# Mutational analysis of a nanobody designed against a Shewanella acyl-CoA thioesterase

The starting design was a 113-residue nanobody modelled on a largely β-strand surface of an acyl-CoA thioesterase from Shewanella. All structures and changes in binding described here were predicted, not measured.

Target sequence: MMLVKKSIWHAQVRDYELDSQGIVNNANYLHYFEHARHQALAQDLGITFIHYQQQGIDFVMSEVNIKYAASLYSEDNFRLETIFTVQGRLRIIAEQQIFIDEKLIASAKTTVVCFDRKKGKPVMPKEVLNAIIGLQLAS

Starting nanobody: QVQLQESGGGLVQAGGSLRLSCAASGNISIGDEMGWYRQAPGKEREFVAAILGEGGTVYADSVKGRFTISRDNAKNTVYLQMNSLKPEDTAVYYCASLFEDYWGQGTQVTVSS

Structure prediction before any mutation:
């Protein structure tokens, strides 16, 4: 069994993220998931999008699946857990869950492909692959 | 046994539009990663557009905003909508399976000035 390191982001709901009924707007969950992926890549993997964008390599989200289990309210403190894996040779999978204590609030599964615009094809940069594999092998 | 067949090319005036089609047969699903490429006489083949999964798209800078790649899963077909065509878009256009390296035979697009 392979160990997979979770990246964790702790956050508090901000009032501007709420809708008129006082709960977090569903669209803002996409922002939470995105921020957490970027934080995890930067802090835990040492990967920044701007570095690769300057080389002509885009991280393209090809699919996202989101499930909403419960609502978030003003000033709620939550944690967002992110796990990255590689599927096949070229796909990066982010599995993310939002919790308050042990209560699941929402989850997402996101598929990302790195695309090299200069070569016109999908790629898996070695540094990205090694970083993700290193988290899976975390010994 | 896998076949990719392009169609929809032809002669068009500058500023016009064309829609190219790429039909896949065999075991290739339109859900696979697909792309369009083009080759003008005397030039290397160049990337035009790609569709990745259900909605991830990538475009070459030279066509961004003018061309749109899309697909129809029911017809197992990928499309390239080409608007605001310019003479420099004249080329043979190829569709390809990005991960399996299957290529169509190409369709000629000629844009007259």
């Amino acid at each position: 069994m392979m160990l997979v390191k979770k990246s964790i982001w702790h956050a508090q709901v901000r009032d501007y993220e709420l809708d008129s009924q006082g709960i977090v707007n569903n669209a803002n969950y996409l922002h939470y998931f995105e921020h957490a992926r970027h934080q995890a890549l930067a802090q835990d993997l040492g990967i920044t999008f701007i570095h690769y964008q300057q080389q002509g390599i885009d991280f393209v989200m090809s699919e996202v699946n989101i499930k909403y289990a419960a609502s978030l309210y003003s000033e709620d403190n939550f944690r967002l857990e992110t796990i990255f894996t590689v599927q096949g040779r070229l796909r990066i999978i982010a599995e993310q869950q939002i919790f308050i204590d042990e209560k699941l609030i929402a989850s997402a599964k996101t598929t990302v492909v790195c695309f090299d615009r200069k070569k016109g094809k999908p790629v898996m940069p070695k540094e990205v692959l090694n970083a993700i594999i290193g988290l899976q092998l975390a010994s | 046994q896998v076949q990719l067949q392009e169609s929809g090319g032809g002669l068009v005036q500058a500023g016009g539009s064309l829609r190219l089609s790429c039909a896949a047969s065999g075991n290739i699903s339109i859900g696979d990663e697909m792309g369009w490429y083009r080759q003008a006489p005397g030039k290397e083949r160049e990337f035009v557009a790609a569709i990745l999964g259900e909605g991830g798209t990538v475009y070459a800078d030279s066509v961004k905003g003018r061309f749109t790649i899309s697909r129809d899963n029911a017809k197992n077909t990928v499309y390239l909508q080409m608007n605001s065509l310019k003479p420099e878009d004249t080329a043979v256009y190829y569709c390809a399976s990005l991960f399996e390296d299957y290529w169509g035979q190409g369709t000629q697009v000629t844009v007259s000035s």

Numbering runs sequentially along each chain rather than following an antibody scheme. The binder's Phe47, Ala50, Leu52 and Val58 surrounded target Phe115, while Leu98 and Phe99 in CDR3 rested against target Pro122. In CDR2, binder Glu54 shared a backbone hydrogen bond with target Ser62. Binder Glu33 formed a salt bridge with target Arg91, and binder Tyr37 hydrogen-bonded to the backbone of target Gly120.

## Step 1: G53L and G56H

Two CDR2 glycines were replaced with leucine and histidine. Gly53 had grazed target Ser62, and Gly56 had lightly touched target Val60, Met61 and Ser62. In the presence of G53L and G56H, predicted binding appeared diminished, and the starting sequence remained the working design.

The mutant could not be placed reliably on the target. Bulky side chains may have crowded the strand or distorted the loop, though neither mutation was tested alone.

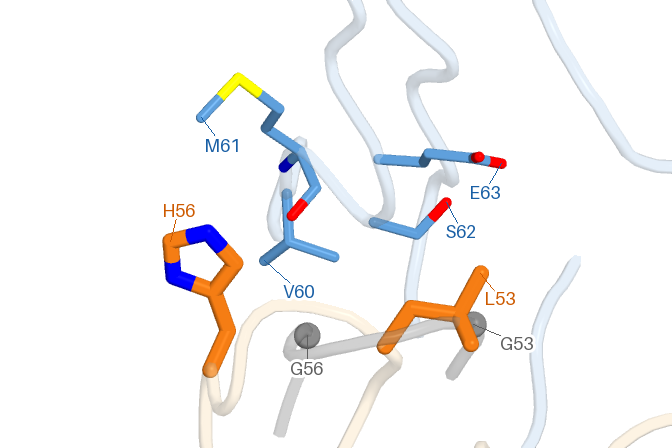
G53L and G56H beside target Val60, Met61, Ser62 and Glu63, with old side chains in gray, new ones in orange and target residues in blue. Dashes in these pictures mark polar contacts in a single prediction; the text goes by what most predictions agree on, which may be fewer bonds.

## Step 2: G55N

Binder Gly55, in marginal contact with target Ser62, became asparagine. With G55N installed, the nanobody was predicted to be a superior binder, and the mutation was kept.

Asn55 only brushed target Met61 and Ser62, so the contacts did not explain the gain.

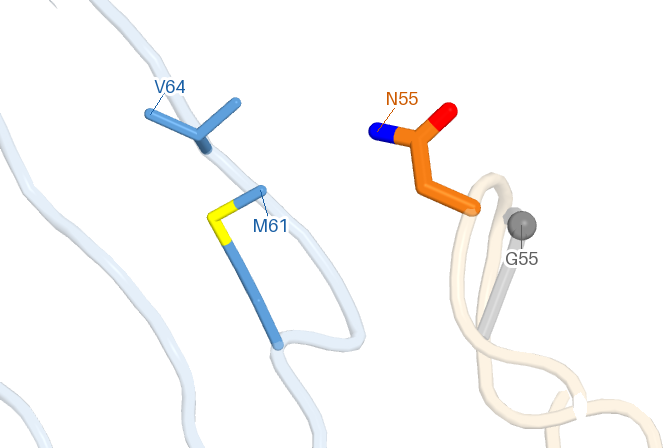
G55N with target Met61 and Val64.

## Step 3: A50Y

Binder Ala50, which lay against target Phe115, was enlarged to tyrosine. After A50Y, the complex was expected to form more readily, and this variant became the working design.

Tyr50 still contacted Phe115, but its surroundings shifted. Binder Asp32 replaced Glu33 as the salt-bridge partner of target Arg91, and binder Leu98 reached target Lys121. Binder Leu52 lost contact with Phe115, and Glu54 lost its backbone bond to target Ser62. The benefit may have come from this rearrangement as much as from the aromatic ring.

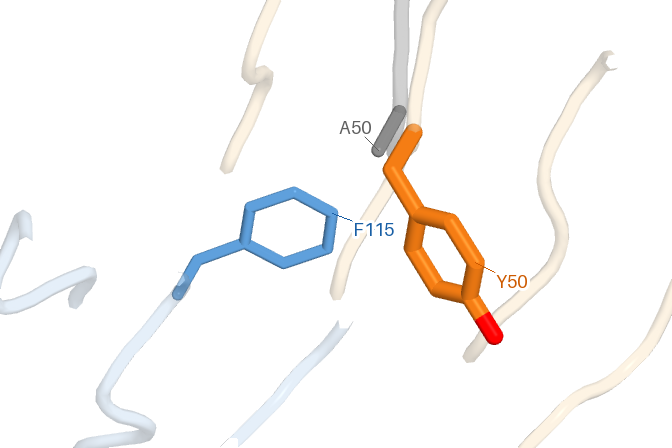
A50Y with target Phe115.

## Step 4: G53T

Threonine replaced binder Gly53, which had only skimmed target Ser62. The computed change in binding was a decrease, and glycine was retained.

Thr53 sat against Ser62 and hydrogen-bonded to its backbone. These added contacts were apparently outweighed, perhaps because the loop depended on glycine's small size or backbone freedom. That reading also fitted step 1.

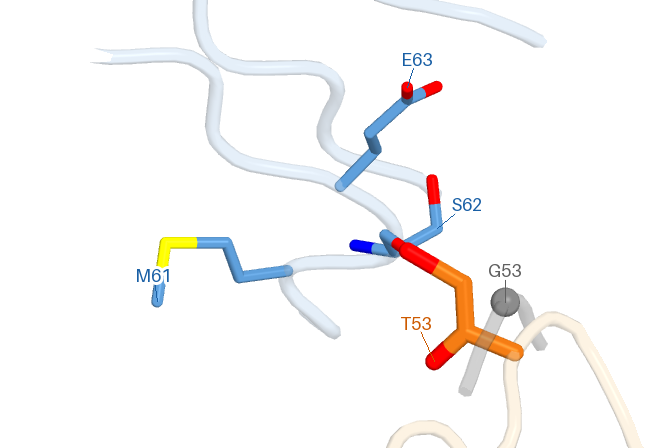
G53T with target Met61, Ser62 and Glu63.

## Step 5: G31I, E33D and N55Q

Gly31 and Glu33 in CDR1 became isoleucine and aspartate, and Asn55 in CDR2 became glutamine. None had a stable target contact in the working design. In the presence of all three mutations, modelled binding appeared essentially unaffected, and they were not adopted.

The new residues likewise made no lasting contact, consistent with the neutral outcome.

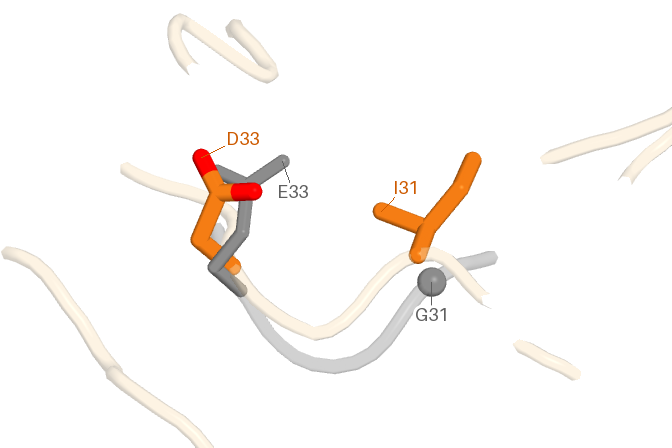
E33D and G31I, with no target residue near enough to be drawn.

## Step 6: I28P, N55M and T57I

Binder Ile28, Asn55 and Thr57 became proline, methionine and isoleucine. Thr57 had grazed target Val60, while the other two had no persistent contact. With these mutations installed, the nanobody was predicted to bind better, and all three were carried forward.

Met55 lay along target Met61, Ser62, Glu63 and Val64. The backbones of binder Glu54 and Met55 hydrogen-bonded to that of target Ser62, and binder Gly56 paired similarly with target Met61. Binder Asp32 lost its salt bridge to target Arg91, but also a like-charge approach to target Glu63.

CDR2 thus lined up along the target strand, plausibly helped by methionine's flexible, nonpolar side chain. Binder Pro28 and Ile57 made no stable contact but could have shaped the loops, so no single mutation could be credited.

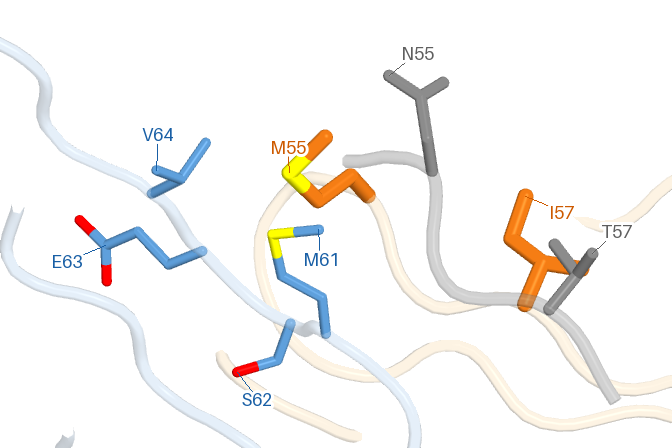
N55M and T57I with target Met61, Ser62, Glu63 and Val64.

## Step 7: G31I, Y50A and M55Q

Binder Gly31, which had no regular target partner, became isoleucine. Tyr50, against target Phe115 and Pro122, reverted to alanine, and Met55, spanning target Met61 to Val64, became glutamine. The complex was expected to form about as readily as before, and the working design was unchanged.

Gln55 kept the backbone bond but no longer reached target Glu63 or Val64, and Ile31 remained unengaged. Ala50 contacted only target Phe115, which binder Leu52 regained, and binder Glu33 recovered its salt bridge to target Arg91. Gains and losses may have cancelled.

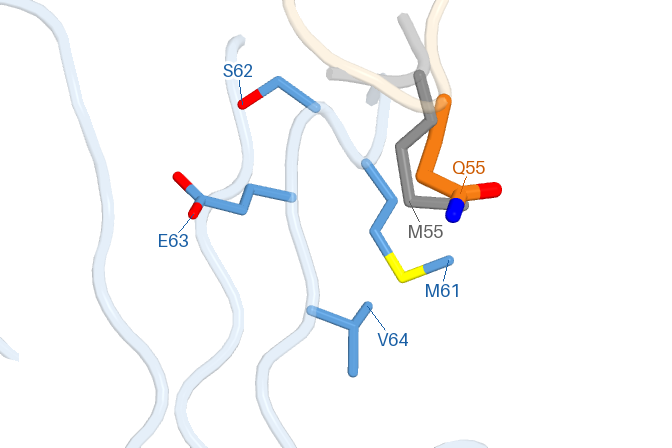
M55Q with target Met61, Ser62, Glu63 and Val64.

## Step 8: E33D and M55Q

Binder Glu33, in slight contact with target Arg91, was shortened to aspartate, and Met55 on the target strand again became glutamine. The predicted effect was a decrease in binding, and neither mutation was kept.

Asp33 formed a salt bridge with Arg91, but Gln55 merely brushed target Met61 and Ser62, without the backbone bond. Binder Leu98 also lost a hydrogen bond to target Arg89. The new charge pair probably could not offset these losses.

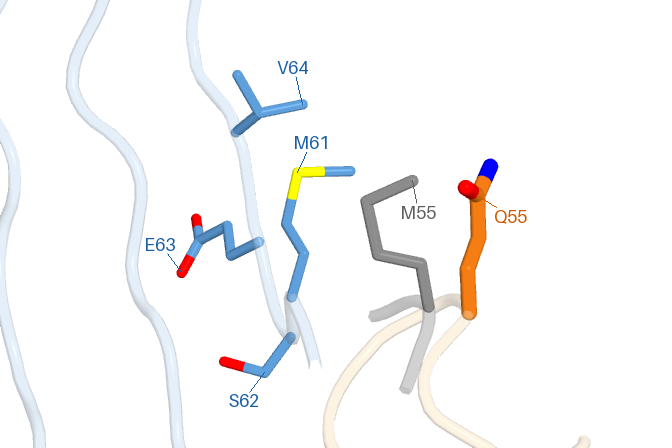
M55Q beside target Met61 to Val64.

## Step 9: L52K

Lysine replaced binder Leu52, which had nestled against target Val60 and Val113. In the presence of L52K, predicted binding appeared greatly diminished, and leucine was retained.

No reliable bound arrangement emerged. A likely cause was the cost of burying a charge on a hydrophobic patch, possibly compounded by repulsion from nearby target Arg91.

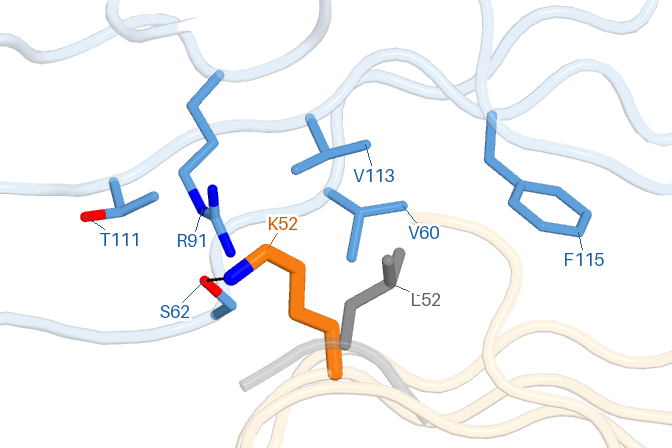
L52K with target Val60, Ser62, Arg91, Thr111, Val113 and Phe115.

## Step 10: M55W

Binder Met55, which ran along target Met61 to Val64 and bonded to the Ser62 backbone, became tryptophan. With M55W installed, the nanobody was predicted to be an inferior binder, and methionine stayed.

Trp55 contacted target Met61 and Val64 but lost Ser62, Glu63 and the hydrogen bond. Hydrophobicity alone seemed insufficient, as the rigid ring may have held the two backbones apart.

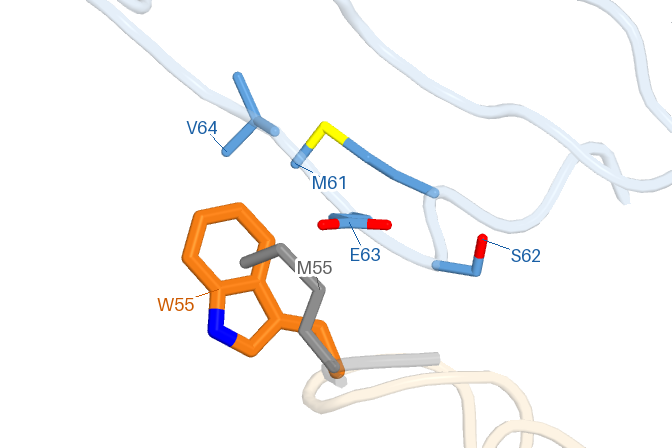
M55W with target Met61, Ser62, Glu63 and Val64.

## Step 11: G31I and M55Q

The binder's unengaged Gly31 became isoleucine, and its strand-contacting Met55 became glutamine. After these mutations, the complex was expected to form less readily, and both were discarded.

Ile31 found no stable partner, and Gln55 kept only the backbone bond to target Ser62. Loss of methionine's packing was the likeliest explanation. This variant differed from that of step 7 only in retaining Tyr50, suggesting that Y50A had compensated there.

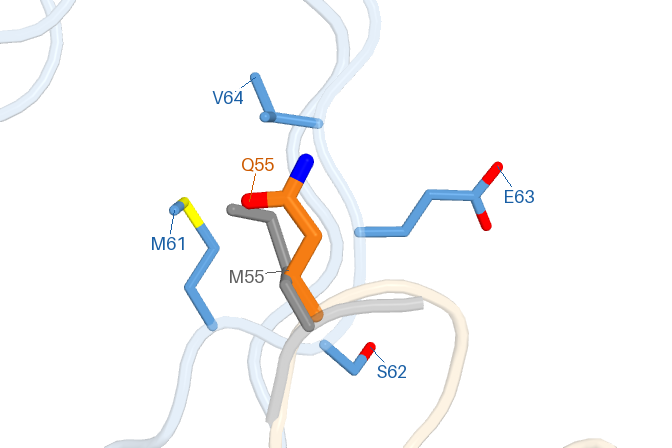
M55Q alongside target Met61 to Val64.

## Step 12: E33D and Y50A

Binder Glu33, just within reach of target Arg91, became aspartate, and Tyr50, on target Phe115 and Pro122, became alanine. The computed change in binding was an increase, and both mutations entered the working design.

Asp33 formed a salt bridge with Arg91. Binder Ala50, Leu52 and Leu98 all contacted Phe115, and binder Tyr37 settled against target Gly120. In exchange, Leu52 left target Val113, and Leu98 left target Arg89 and Lys121.

Alanine probably let its neighbours close around Phe115, although the two mutations' contributions were not separated here. Since tyrosine had been favored in step 3, the preference at position 50 appeared to depend on the surrounding loops.

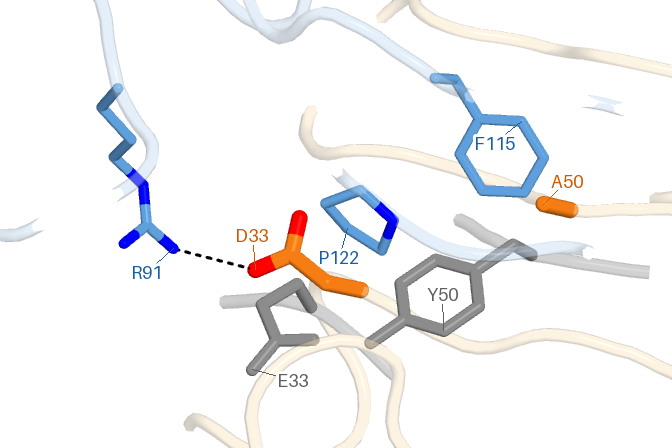
Y50A and E33D with target Arg91, Phe115 and Pro122.

## Step 13: E54A and V58L

Binder Glu54, backbone-bonded to target Ser62, became alanine. Binder Val58, which contacted target Val60, Phe115 and Arg117, became leucine. In the presence of both mutations, modelled binding appeared sharply diminished, and they were rejected.

Leu58 kept Val60 and Phe115 but traded Arg117 for target Asp58. Binder Ala54 and Met55 both lacked their backbone bonds to Ser62, and Met55 lost its packing against target Ser62 and Glu63. Either mutation could have shifted CDR2 out of alignment.

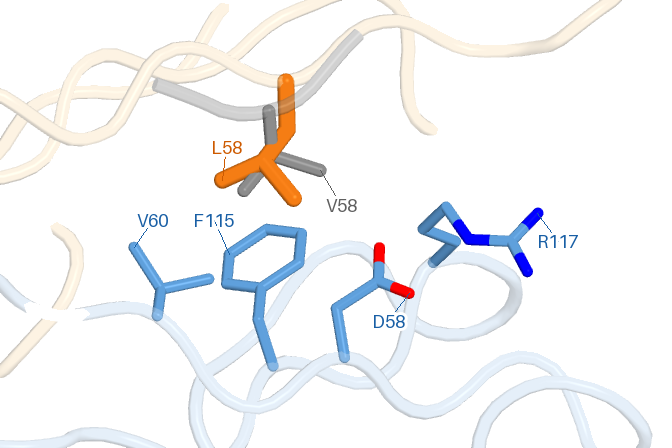
V58L with target Asp58, Val60, Phe115 and Arg117.

## Step 14: G56S

Serine replaced binder Gly56, whose backbone had paired with that of target Met61. With G56S installed, the nanobody was predicted to be a far poorer binder, and glycine was kept.

Ser56 contacted target Val60 and hydrogen-bonded to the Met61 backbone, while binder Leu52 regained target Val113. However, binder Met55 lost its bond to target Ser62, suggesting that even a small side chain disturbed the backbone pairing.

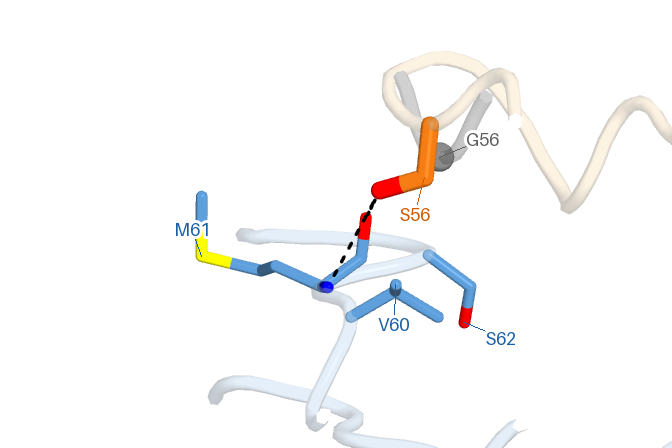
G56S with target Val60, Met61 and Ser62.

## Step 15: G56R

Binder Gly56, the backbone partner of target Met61, became arginine. After G56R, the complex was expected to form much less readily, and the mutation was not adopted.

Arg56 lay against target Val60 and Met61 and hydrogen-bonded to the Met61 backbone. Yet binder Leu52 lost Val60, binder Met55 lost Met61, and binder Glu54 lost its bond to target Ser62. As with serine, accommodating a side chain seemed to disrupt neighbouring contacts.

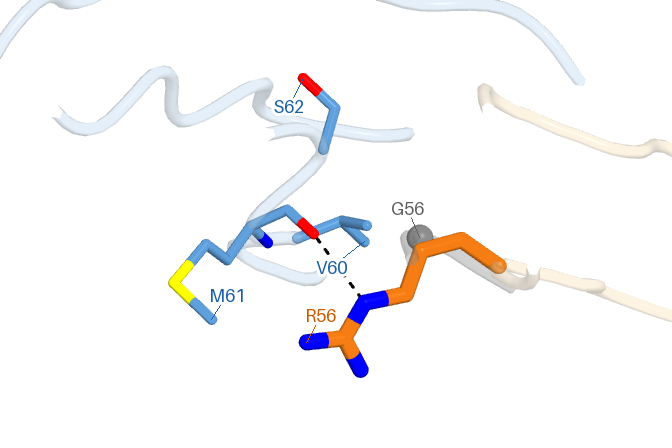
G56R with target Val60, Met61 and Ser62.

## Final design and target preferences

The best design came from step 12 and carried I28P, E33D, G55M and T57I relative to the start. It was predicted to bind far better than the starting nanobody, with moderate confidence in the modelled interface.

Final nanobody: QVQLQESGGGLVQAGGSLRLSCAASGNPSIGDDMGWYRQAPGKEREFVAAILGEMGIVYADSVKGRFTISRDNAKNTVYLQMNSLKPEDTAVYYCASLFEDYWGQGTQVTVSS

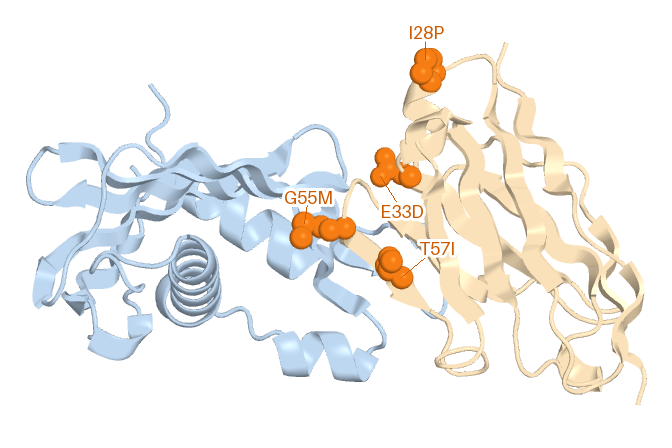
The final complex, with the target in pale blue, the binder in pale orange and side chains that differ from the start as orange spheres.

The predictions favored hydrophobic cover over target Val60, Phe115 and Pro122, supplied by binder Phe47, Leu52, Val58, Leu98 and Phe99. A small Ala50 suited this cluster in the later designs. Around it, acidic binder Asp33 and Asp61 paired with target Arg91 and Arg117, respectively, and binder Tyr37 hydrogen-bonded to target Gly120.

They also favored backbone pairing of binder residues 54 to 56 with target Met61 and Ser62, with glycine at binder positions 53 and 56 and a flexible, nonpolar methionine at 55. They disfavored lysine at 52, tryptophan and probably glutamine in place of Met55, E54A combined with V58L, and every tested replacement of the two glycines. New contacts brought no predicted benefit when they came at the expense of the three-residue backbone pairing.